The target is transcription elongation factor GreA from Chloroflexota: MTTRLTQEGYDNLRAELDDLILVRRPEISIKLQETSEGKDFEDNPEMEAVRLEQSFVEGRIKELNAVLANAEIIKSKPQFSKVDLGATITVREEDGSTSQFLLVSPAEANPLIDKISYQSPFGKALLGKAVGDTVIVNAPDGDFRVEILKIE

The starting nanobody, numbered sequentially rather than by an antibody scheme: EVQLQASGGGLVQAGGSLRLSCAASGRTSDIVIMAWFRQAPGKEREFVTAIKVLAGSTSYTDSVKGRFTISRDNAKNTVYLEMNSLKPEDTAVYYCATATRPSDYTYSRLSLYDYWGQGTQVTVSS

Modelled complex:
């Protein structure tokens, strides 16, 4: 499965993968040893927490390896006429409030810092649209409408 | 659980200023968005402004742009609303609200916010 990435997106995911492998994985191994060493039959909630962390780290490593192995790197554009990967989009809601998002790959998505996947319902609705277009987004808690004000 | 305490409301003449604050306590580490809504008598609660905790990005409804500013003090888990050039139309109970879940969508939807303060009255006289 091919994932479209900008060069910056690829570099960021590579750096995350390296950190997981070179820093996080060894730290978890040490924590597992420390939480189990000299302990035998006791309930061990600390070790269980570390095993959950391990599961997350190993799952993310597997995901990033797959994404990076099948990446299609898209050239950066200095200007956008339509919403596409790597664009920063400013939208206006019906109440006049505005929001700004960077359109990124699914692996880079993080709505907490305004990074929206081009495969999410919001991202799919915006993709290919131009300034001035009105877009209806089908969300789990109801449809809403936005107008594209700026693409950069 | 998160508890929100809003304060700073009062009576002010048109053209005046007020500063509201909303202090969060309890399980505040999960808060990802802090917002202000308002409700005038006989009207529905409406979005005023919000700030994302990590990104620091803000959003404002059109009627308050340029007059209101939202800011946050991370150390105190407190959000502020600086209101300038107040108009009689701004008269309302102002509610602070927080969301503890991320959203791929916009900030103005009431359903996003899972914790609400009791509100503080702002009255702007002509």
């Amino acid at each position: 499965m091919t994932t479209r990435l900008t060069q910056e997106g690829y570099d960021n995911l590579r750096a995350e993968l390296d950190d997981l492998i070179l820093v996080r994985r060894p730290e978890i191994s040490i924590k597992l040893q420390e939480t189990s060493e000299g302990k035998d039959f006791e309930d061990n909630p600390e070790m269980e927490a570390v095993r959950l962390e391990q599961s997350f780290v190993e799952g993310r490593i597997k995901e990033l390896n797959a994404v990076l192995a099948n990446a299609e790197i898209i050239k950066s554009k200095p200007q956008f006429s339509k919403v596409d990967l790597g664009a920063t989009i400013t939208v206006r809601e019906e109440d006049g409030s505005t929001s700004q998002f960077l359109l990124v790959s699914p692996a880079e998505a993080n709505p907490l810092i305004d990074k929206i996947s081009y495969q999410s319902p919001f991202g799919k609705a915006l993709l290919g649209k131009a300034v001035g277009d009105t877009v209806i987004v089908n969300a789990p808690d109801g449809d809403f409408r936005v107008e594209i004000l700026k693409i950069e | 659980e998160v508890q929100l305490q809003a304060s700073g409301g009062g009576l002010v003449q048109a053209g005046g200023s007020l500063r509201l604050s909303c202090a969060a306590s309890g399980r505040t580490s999960d808060i990802v968005i802090m917002a202000w809504f308002r409700q005038a008598p006989g009207k529905e609660r409406e979005f005023v402004t919000a700030i994302k905790v990590l990104a620091g990005s803000t959003s404002y409804t059109d009627s308050v742009k340029g007059r209101f500013t939202i800011s946050r003090d991370n150390a105190k888990n407190t959000v502020y609303l600086e209101m300038n050039s107040l108009k009689p139309e701004d008269t309302a109970v102002y509610y602070c609200a927080t969301a503890t879940r991320p959203s791929d969508y916009t900030y103005s939807r009431l359903s996003l916010y899972d914790y609400w303060g009791q509100g503080t009255q702002v009255t702007v006289s002509s």

Every structure and outcome here is a computed prediction, plausible but untested by experiment.

The nanobody's V32, in CDR1, rests against GreA's L112, while T106, in CDR3, hydrogen-bonds to GreA's E93. What happens with V32->I/T106->S?

Prediction: The mutant ranks worse, so the starting design remains the parent sequence. No reliable placement on GreA emerges, and we cannot tell whether the added methyl group or the missing one is responsible.

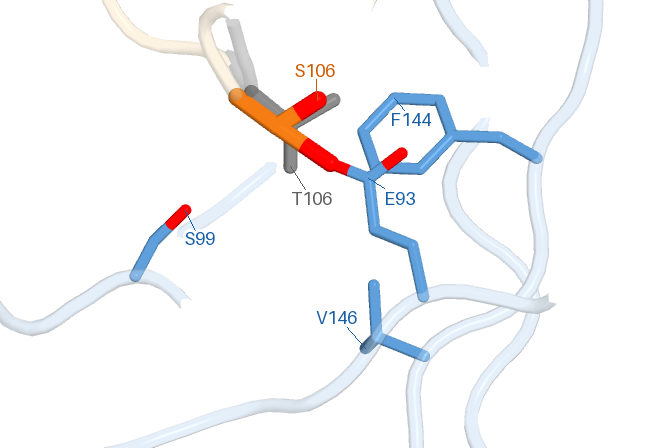
T106->S near GreA's E93 and F144, with the old side chain gray, the new one orange and target residues blue. The close-ups each come from a single predicted structure, whose polar contacts are dashed; some don't hold up in repeat predictions, and the text doesn't count them.

In CDR3, Y105 lies among GreA's nonpolar F122, V137, A139, P140 and F144, and S108 hydrogen-bonds to GreA's E93. How does Y105->F/S108->D fare?

Prediction: It ranks worse than the parent sequence, and its binding geometry is uncertain. Phenylalanine keeps the aromatic ring, so the likelier culprit is aspartate, which would bring a negative charge beside the target's E93.

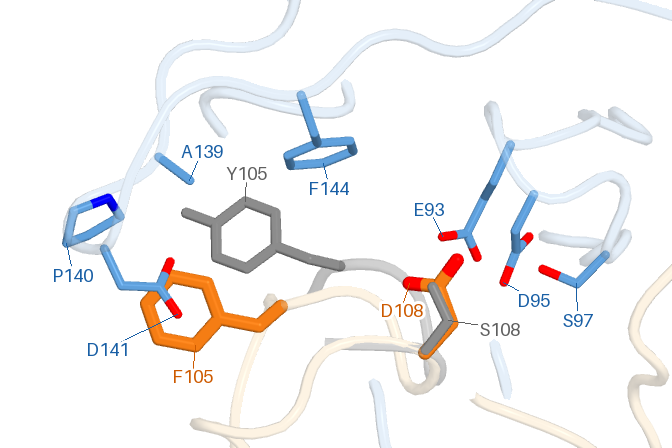
Y105->F/S108->D laid onto the parent's pose, near GreA's E93, D95 and F144.

Neither I33 in CDR1 nor R101 in CDR3 touches GreA consistently. What do you expect from I33->M/R101->K?

Prediction: This mutant ranks better and becomes the parent sequence. The new residues also lack lasting target contacts, but the interface shifts. D104 meets GreA's I116, T106 meets its S99, and the backbone of Y107 bonds to its E93. Meanwhile P102 leaves the target's P111 and L112, and Y107 loses a hydrogen bond to its D114. The benefit may come indirectly, through loop shape.

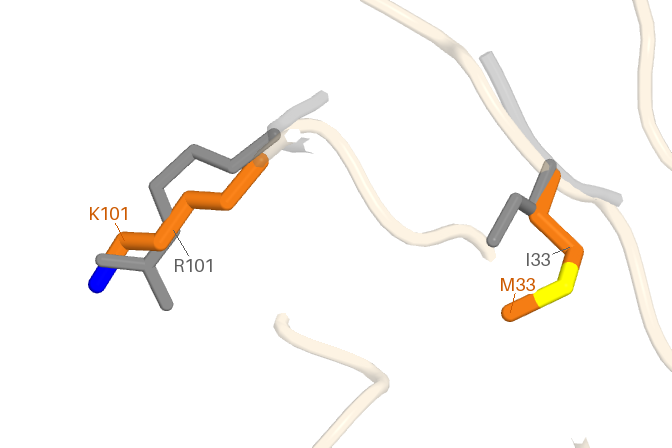
I33->M/R101->K, with no target residue near enough to draw.

S57, in CDR2, hydrogen-bonds to GreA's D114, as S108 does to GreA's E93. Where does S57->H/S108->G land?

Prediction: It ranks worse and is dropped. H57 still bonds to the target's D114, and G108 reaches its E93 through the backbone, but Y105 slips off GreA's P140 and T106 off its S99. Glycine removes a hydroxyl and adds flexibility, which may loosen CDR3.

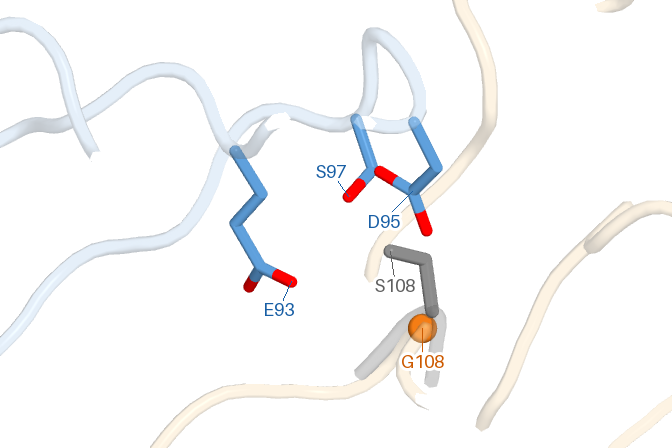
S108->G beside GreA's E93, D95 and S97.

D30 in CDR1 has no regular target partner, A55 in CDR2 touches GreA's I113, and T106 bonds to its E93 while leaning on its S99 and F122. What follows from D30->S/A55->S/T106->S?

Prediction: The mutant ranks better, and all three serines are carried forward. S30 stays unengaged, S55 still touches GreA's I113, and S106 keeps the hydrogen bond without threonine's packing. In the framework, Y60 and D62 gain main-chain hydrogen bonds with the backbone of GreA's T98 and G96, and K65 bonds to that same T98. This pairing along a target strand may explain the gain, though no single mutation can claim it.

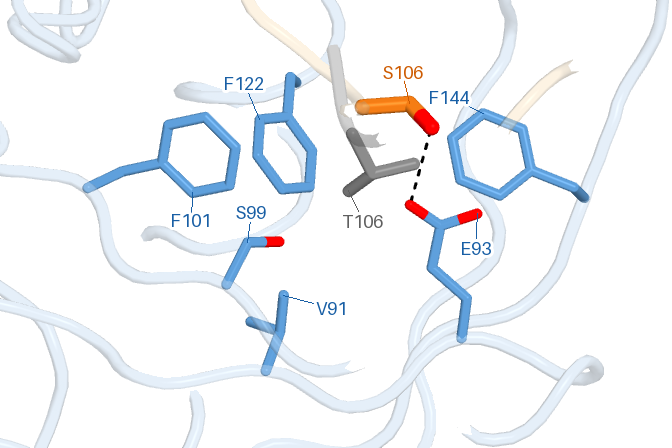
T106->S near GreA's E93, S99 and F122.

S106 now bonds to GreA's E93, while its neighbour Y107 lies against the target's S99 and D114, hydrogen-bonding to the latter. How about S106->T/Y107->S?

Prediction: The pair ranks far worse, with no dependable pose. Threonine at 106 sat in well-defined complexes earlier, so suspicion falls on position 107, where serine has a hydroxyl but lacks tyrosine's reach and broad ring.

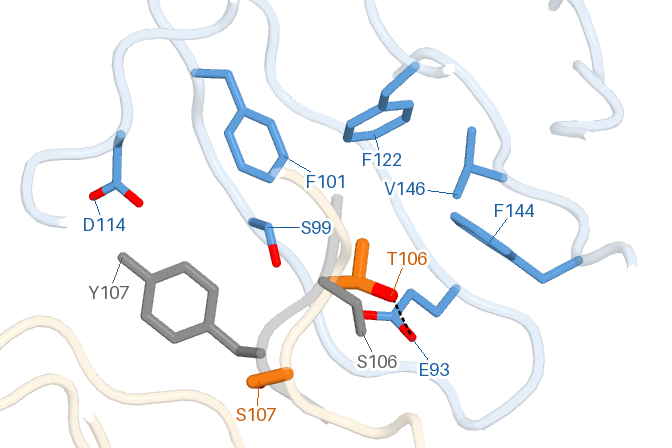
S106->T/Y107->S near GreA's E93, S99, F101 and D114.

L54 in CDR2 covers GreA's L112 and I113, S103 in CDR3 grazes its P111, and S106 bonds to its E93. What does L54->I/S103->P/S106->I do?

Prediction: It ranks far worse than the parent sequence. I54 retains only GreA's L112, P103 makes little contact, and I106 presses against the target's E93 and F144 without a hydrogen bond. The recently gained framework bonds vanish. Covering a carboxylate with a nonpolar side chain is probably costly, and proline may also constrain the loop.

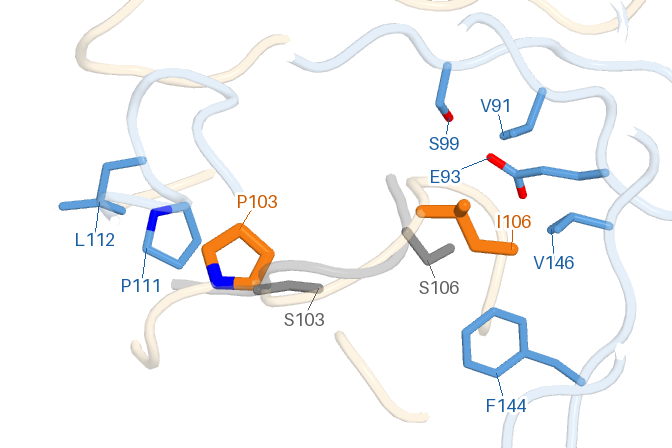
S106->I and S103->P near GreA's E93, P111, L112 and F144.

L54 touches GreA's L112 and I113, and S111 in CDR3 hydrogen-bonds to GreA's D141. Does L54->Q/S111->D help or hurt?

Prediction: This mutant ranks far worse. Q54 keeps both neighbours, but D111 puts a negative charge next to the target's D141. The nanobody's R109 also loses its salt bridge to that aspartate and its bond to GreA's G142 backbone, suggesting that repulsion disturbs the hold on this target loop.

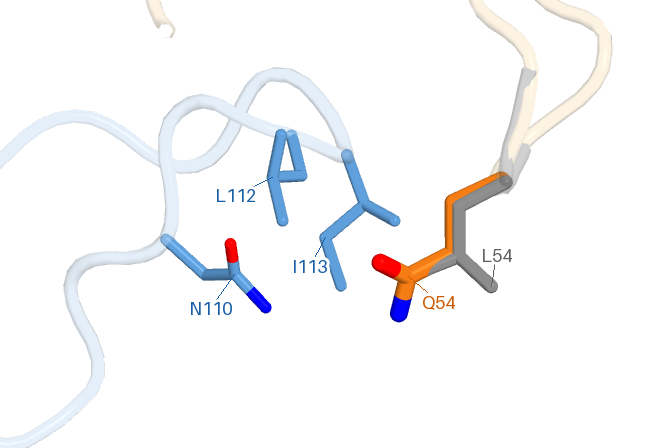
L54->Q beside GreA's N110, L112 and I113.

S59 in CDR2 hydrogen-bonds to the backbone of GreA's T98, and S111 to GreA's D141. What would you guess for S59->Y/S111->E?

Prediction: The mutant ranks far worse and cannot be placed with confidence. Glutamate would set one acid against another, and tyrosine may be too bulky to fit beside the target strand. Either could be enough.

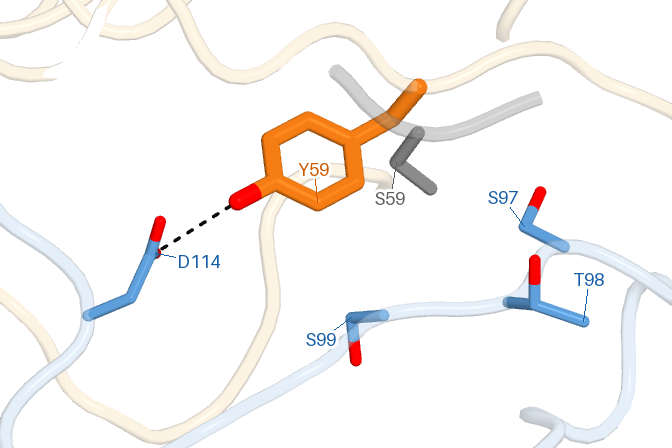
S59->Y near GreA's S97, T98 and S99.

S103 only brushes GreA's P111, whereas Y105 spans the nonpolar patch around GreA's F122 and F144. How does S103->R/Y105->I compare?

Prediction: It ranks far worse. R103 scarcely reaches the target's D141. I105 keeps GreA's F122 and finds its F101 and I116, but abandons its V137, A139, P140 and F144, and the backbone bonds of the nanobody's Y60 and D62 disappear. A short, branched side chain probably cannot cover this patch as a ring does.

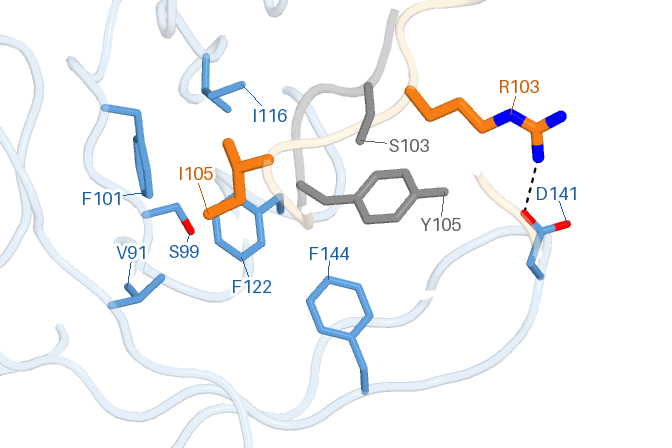
S103->R/Y105->I near GreA's F101, I116, F122 and D141.

Y107 contacts GreA's S99 and D114, and S111 bonds to GreA's D141. What comes of Y107->R/S111->T?

Prediction: The result ranks far worse, although R107 forms a salt bridge with the target's D114 and T111 preserves the bond to its D141. The nanobody's D62, K65 and S108 each lose a hydrogen bond to GreA's G96–T98 stretch. Complementary charge seems a poor substitute for the tyrosine ring, though the threonine may share the blame.

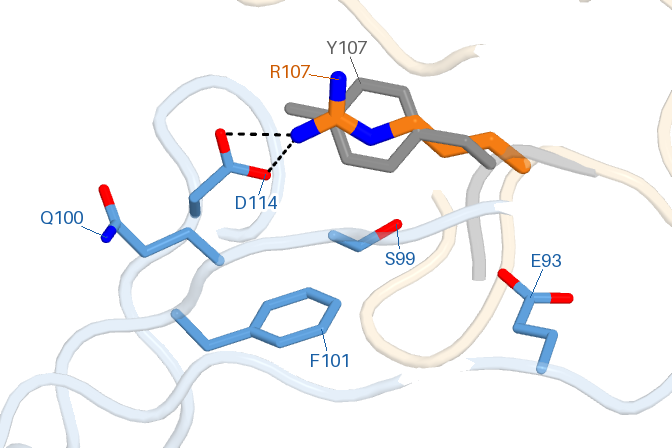
Y107->R near GreA's E93, S99, F101 and D114.

S57 bonds to GreA's D114, S103 skims its P111, and L110 in CDR3 has no stable target contact. What about S57->H/S103->N/L110->R?

Prediction: This one ranks better and takes over as the parent sequence. H57 keeps the hydrogen bond, N103 remains marginal, and R110 finds no steady partner. Elsewhere D104 settles against GreA's P111 and Y105 gains a hydrogen bond to its D141, while K65 releases its T98. Added positive charge may suit this acidic site, but the mutated residues' own contacts do not explain the gain. H57 also appeared alongside G108, which makes glycine the likelier cause of that earlier setback.

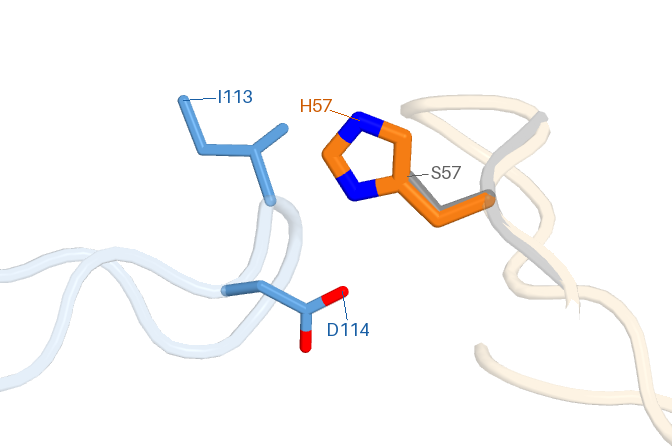
S57->H beside GreA's I113 and D114.

N103 lightly touches GreA's P111, Y107 engages its E93, S99, F101 and D114, and R109 grips its D141, G142 and F144. What is the effect of N103->F/Y107->A/R109->S?

Prediction: The mutant ranks far worse and adopts a different pose. F103 lies on the target's P140, A107 moves to its P111 and L112, and S109 holds nothing consistently. Removing two large, well-connected side chains probably takes away what oriented CDR3.

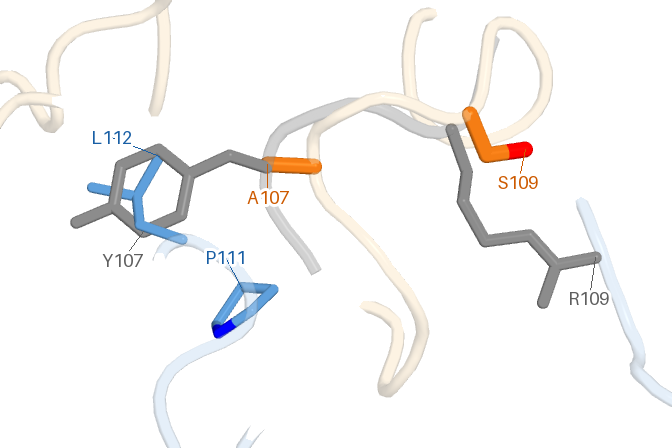
Y107->A and R109->S, with the old binder laid onto the new pose and GreA's P111 and L112 drawn.

Y105 covers the nonpolar patch, S108 hydrogen-bonds to GreA's E93, D95 and S97, and R109 pairs with its D141. How does Y105->N/S108->P/R109->S turn out?

Prediction: It ranks far worse, and no trustworthy complex emerges. A ring, a hydroxyl and a positive charge disappear together, and proline also lacks a backbone hydrogen to donate. Any of these losses could matter.

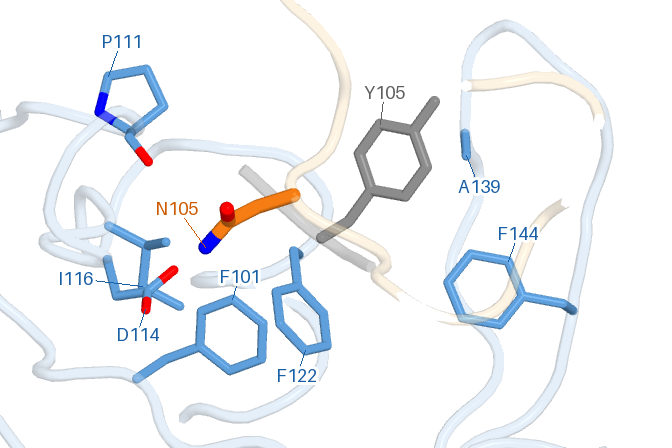
Y105->N laid onto the parent's pose, near GreA's F122, A139 and F144.

S55 touches GreA's I113, S106 bonds to its E93, and R109 forms a salt bridge with its D141. Where would you put S55->N/S106->A/R109->Y?

Prediction: Against the parent sequence, it ranks far worse. N55 keeps its contact, but A106 loses the hydrogen bond, and Y109 retains only packing against the target's F144. The backbone bonds of the nanobody's Y60 and D62 go too. The likely lesson is that packing alone does not replace polar partners for these two acids.

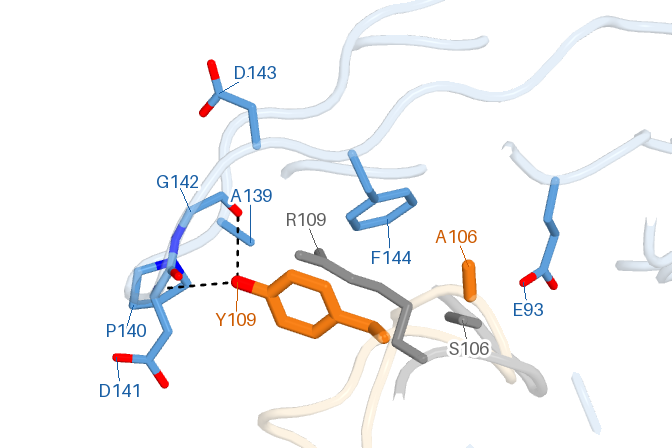
S106->A and R109->Y near GreA's E93, D141, G142 and F144.

N103 sits at the fringe of GreA's P111, while S106 and S111 bond to its E93 and D141. What happens with N103->Q/S106->N/S111->D?

Prediction: The trio ranks far worse, with its position on GreA unresolved. Repulsion from the target's D141 would fit the other mutants with an acid at nanobody position 111, although each carries additional mutations.

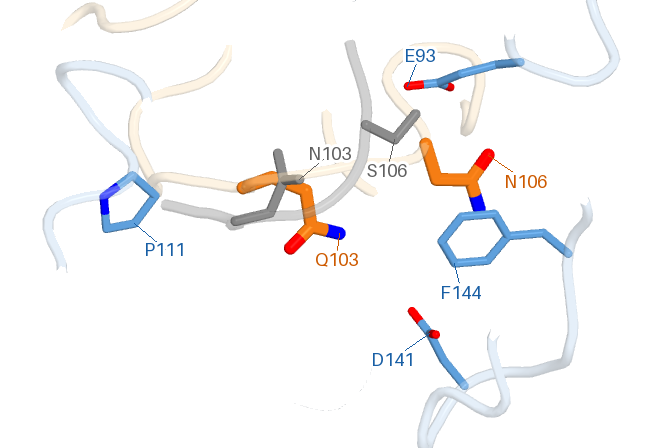
N103->Q and S106->N near GreA's E93, P111, D141 and F144.

L54 and CDR3's P102 together cover GreA's P111, L112 and I113, and S59 bonds to its T98 and S99. How does L54->F/S59->Y/P102->L perform?

Prediction: It ranks far worse and yields no convincing pose. All three side chains grow, so crowding is plausible. Both mutants containing Y59 end this way, hinting that there is little room beside the target strand.

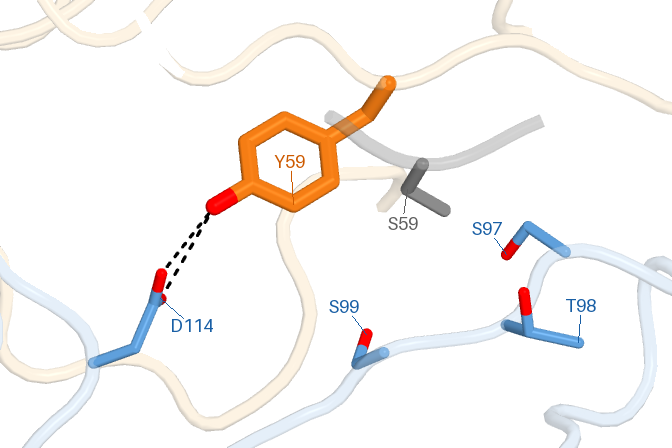
S59->Y beside GreA's S97, T98, S99 and D114.

S108 bonds to GreA's E93, D95 and S97, and S111 to its D141. What do you make of S108->D/S111->R?

Prediction: This mutant ranks far worse, with no settled binding arrangement. Arginine could in principle pair with the target's D141, but D108 would face two acids, probably an unfavorable setting. Arginine's bulk may contribute as well.

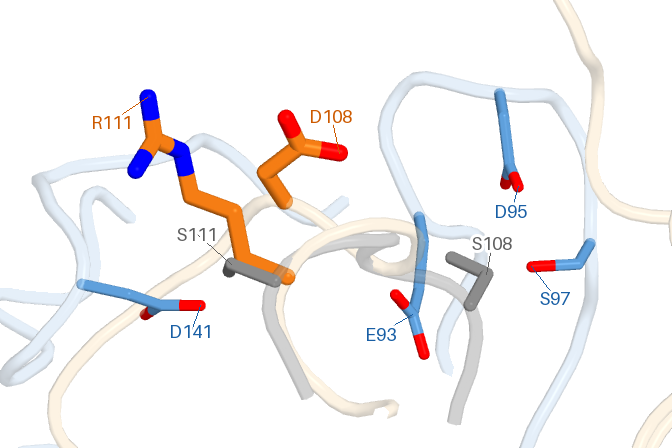
S108->D/S111->R laid onto the parent's pose, near GreA's E93, D95, S97 and D141.

The best design overall carries D30->S/I33->M/A55->S/S57->H/R101->K/S103->N/T106->S/L110->R. It ranks far better than the starting nanobody, and its interface is predicted with moderate confidence.

Its sequence is: EVQLQASGGGLVQAGGSLRLSCAASGRTSSIVMMAWFRQAPGKEREFVTAIKVLSGHTSYTDSVKGRFTISRDNAKNTVYLEMNSLKPEDTAVYYCATATKPNDYSYSRRSLYDYWGQGTQVTVSS

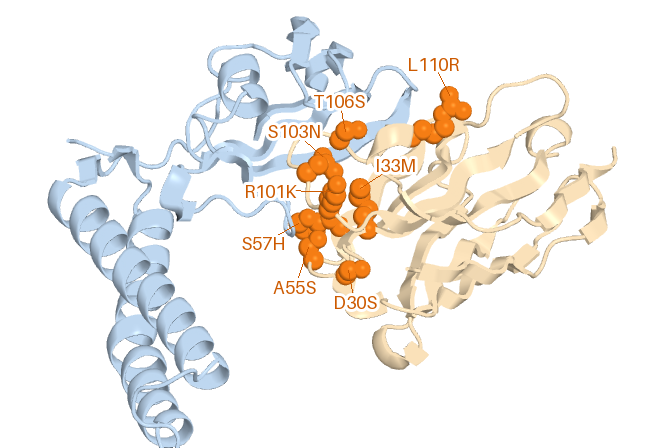
The whole final complex, with GreA pale blue, the nanobody pale orange and side chains that differ from the start as orange spheres.

So what does GreA want from a binder? The predictions favor a CDR3 with two aromatic anchors: Y105 on the target's patch of F122, A139, P140 and F144, and Y107 across its S99, F101 and D114. Around these they favor hydrogen-bond donors facing acids. The small hydroxyl side chains of S106 and S108 serve GreA's E93, while S111 and the positively charged R109 serve its D141.

Outside CDR3, the favored design sets K52 and H57 against the target's D114 and nonpolar L54 against its L112 and I113. A small S59 and the backbone of framework residues Y60 and D62 line GreA's G96–S99 strand.

The predictions disfavor mutants that put acids at nanobody positions 108 or 111, add bulk at 59, make 106 nonpolar, or give up either tyrosine anchor or R109. Because the mutations always come in groups, these assignments remain inferences. The better-ranked mutants keep the core chemistry, changing peripheral residues or making substitutions that preserve an existing contact.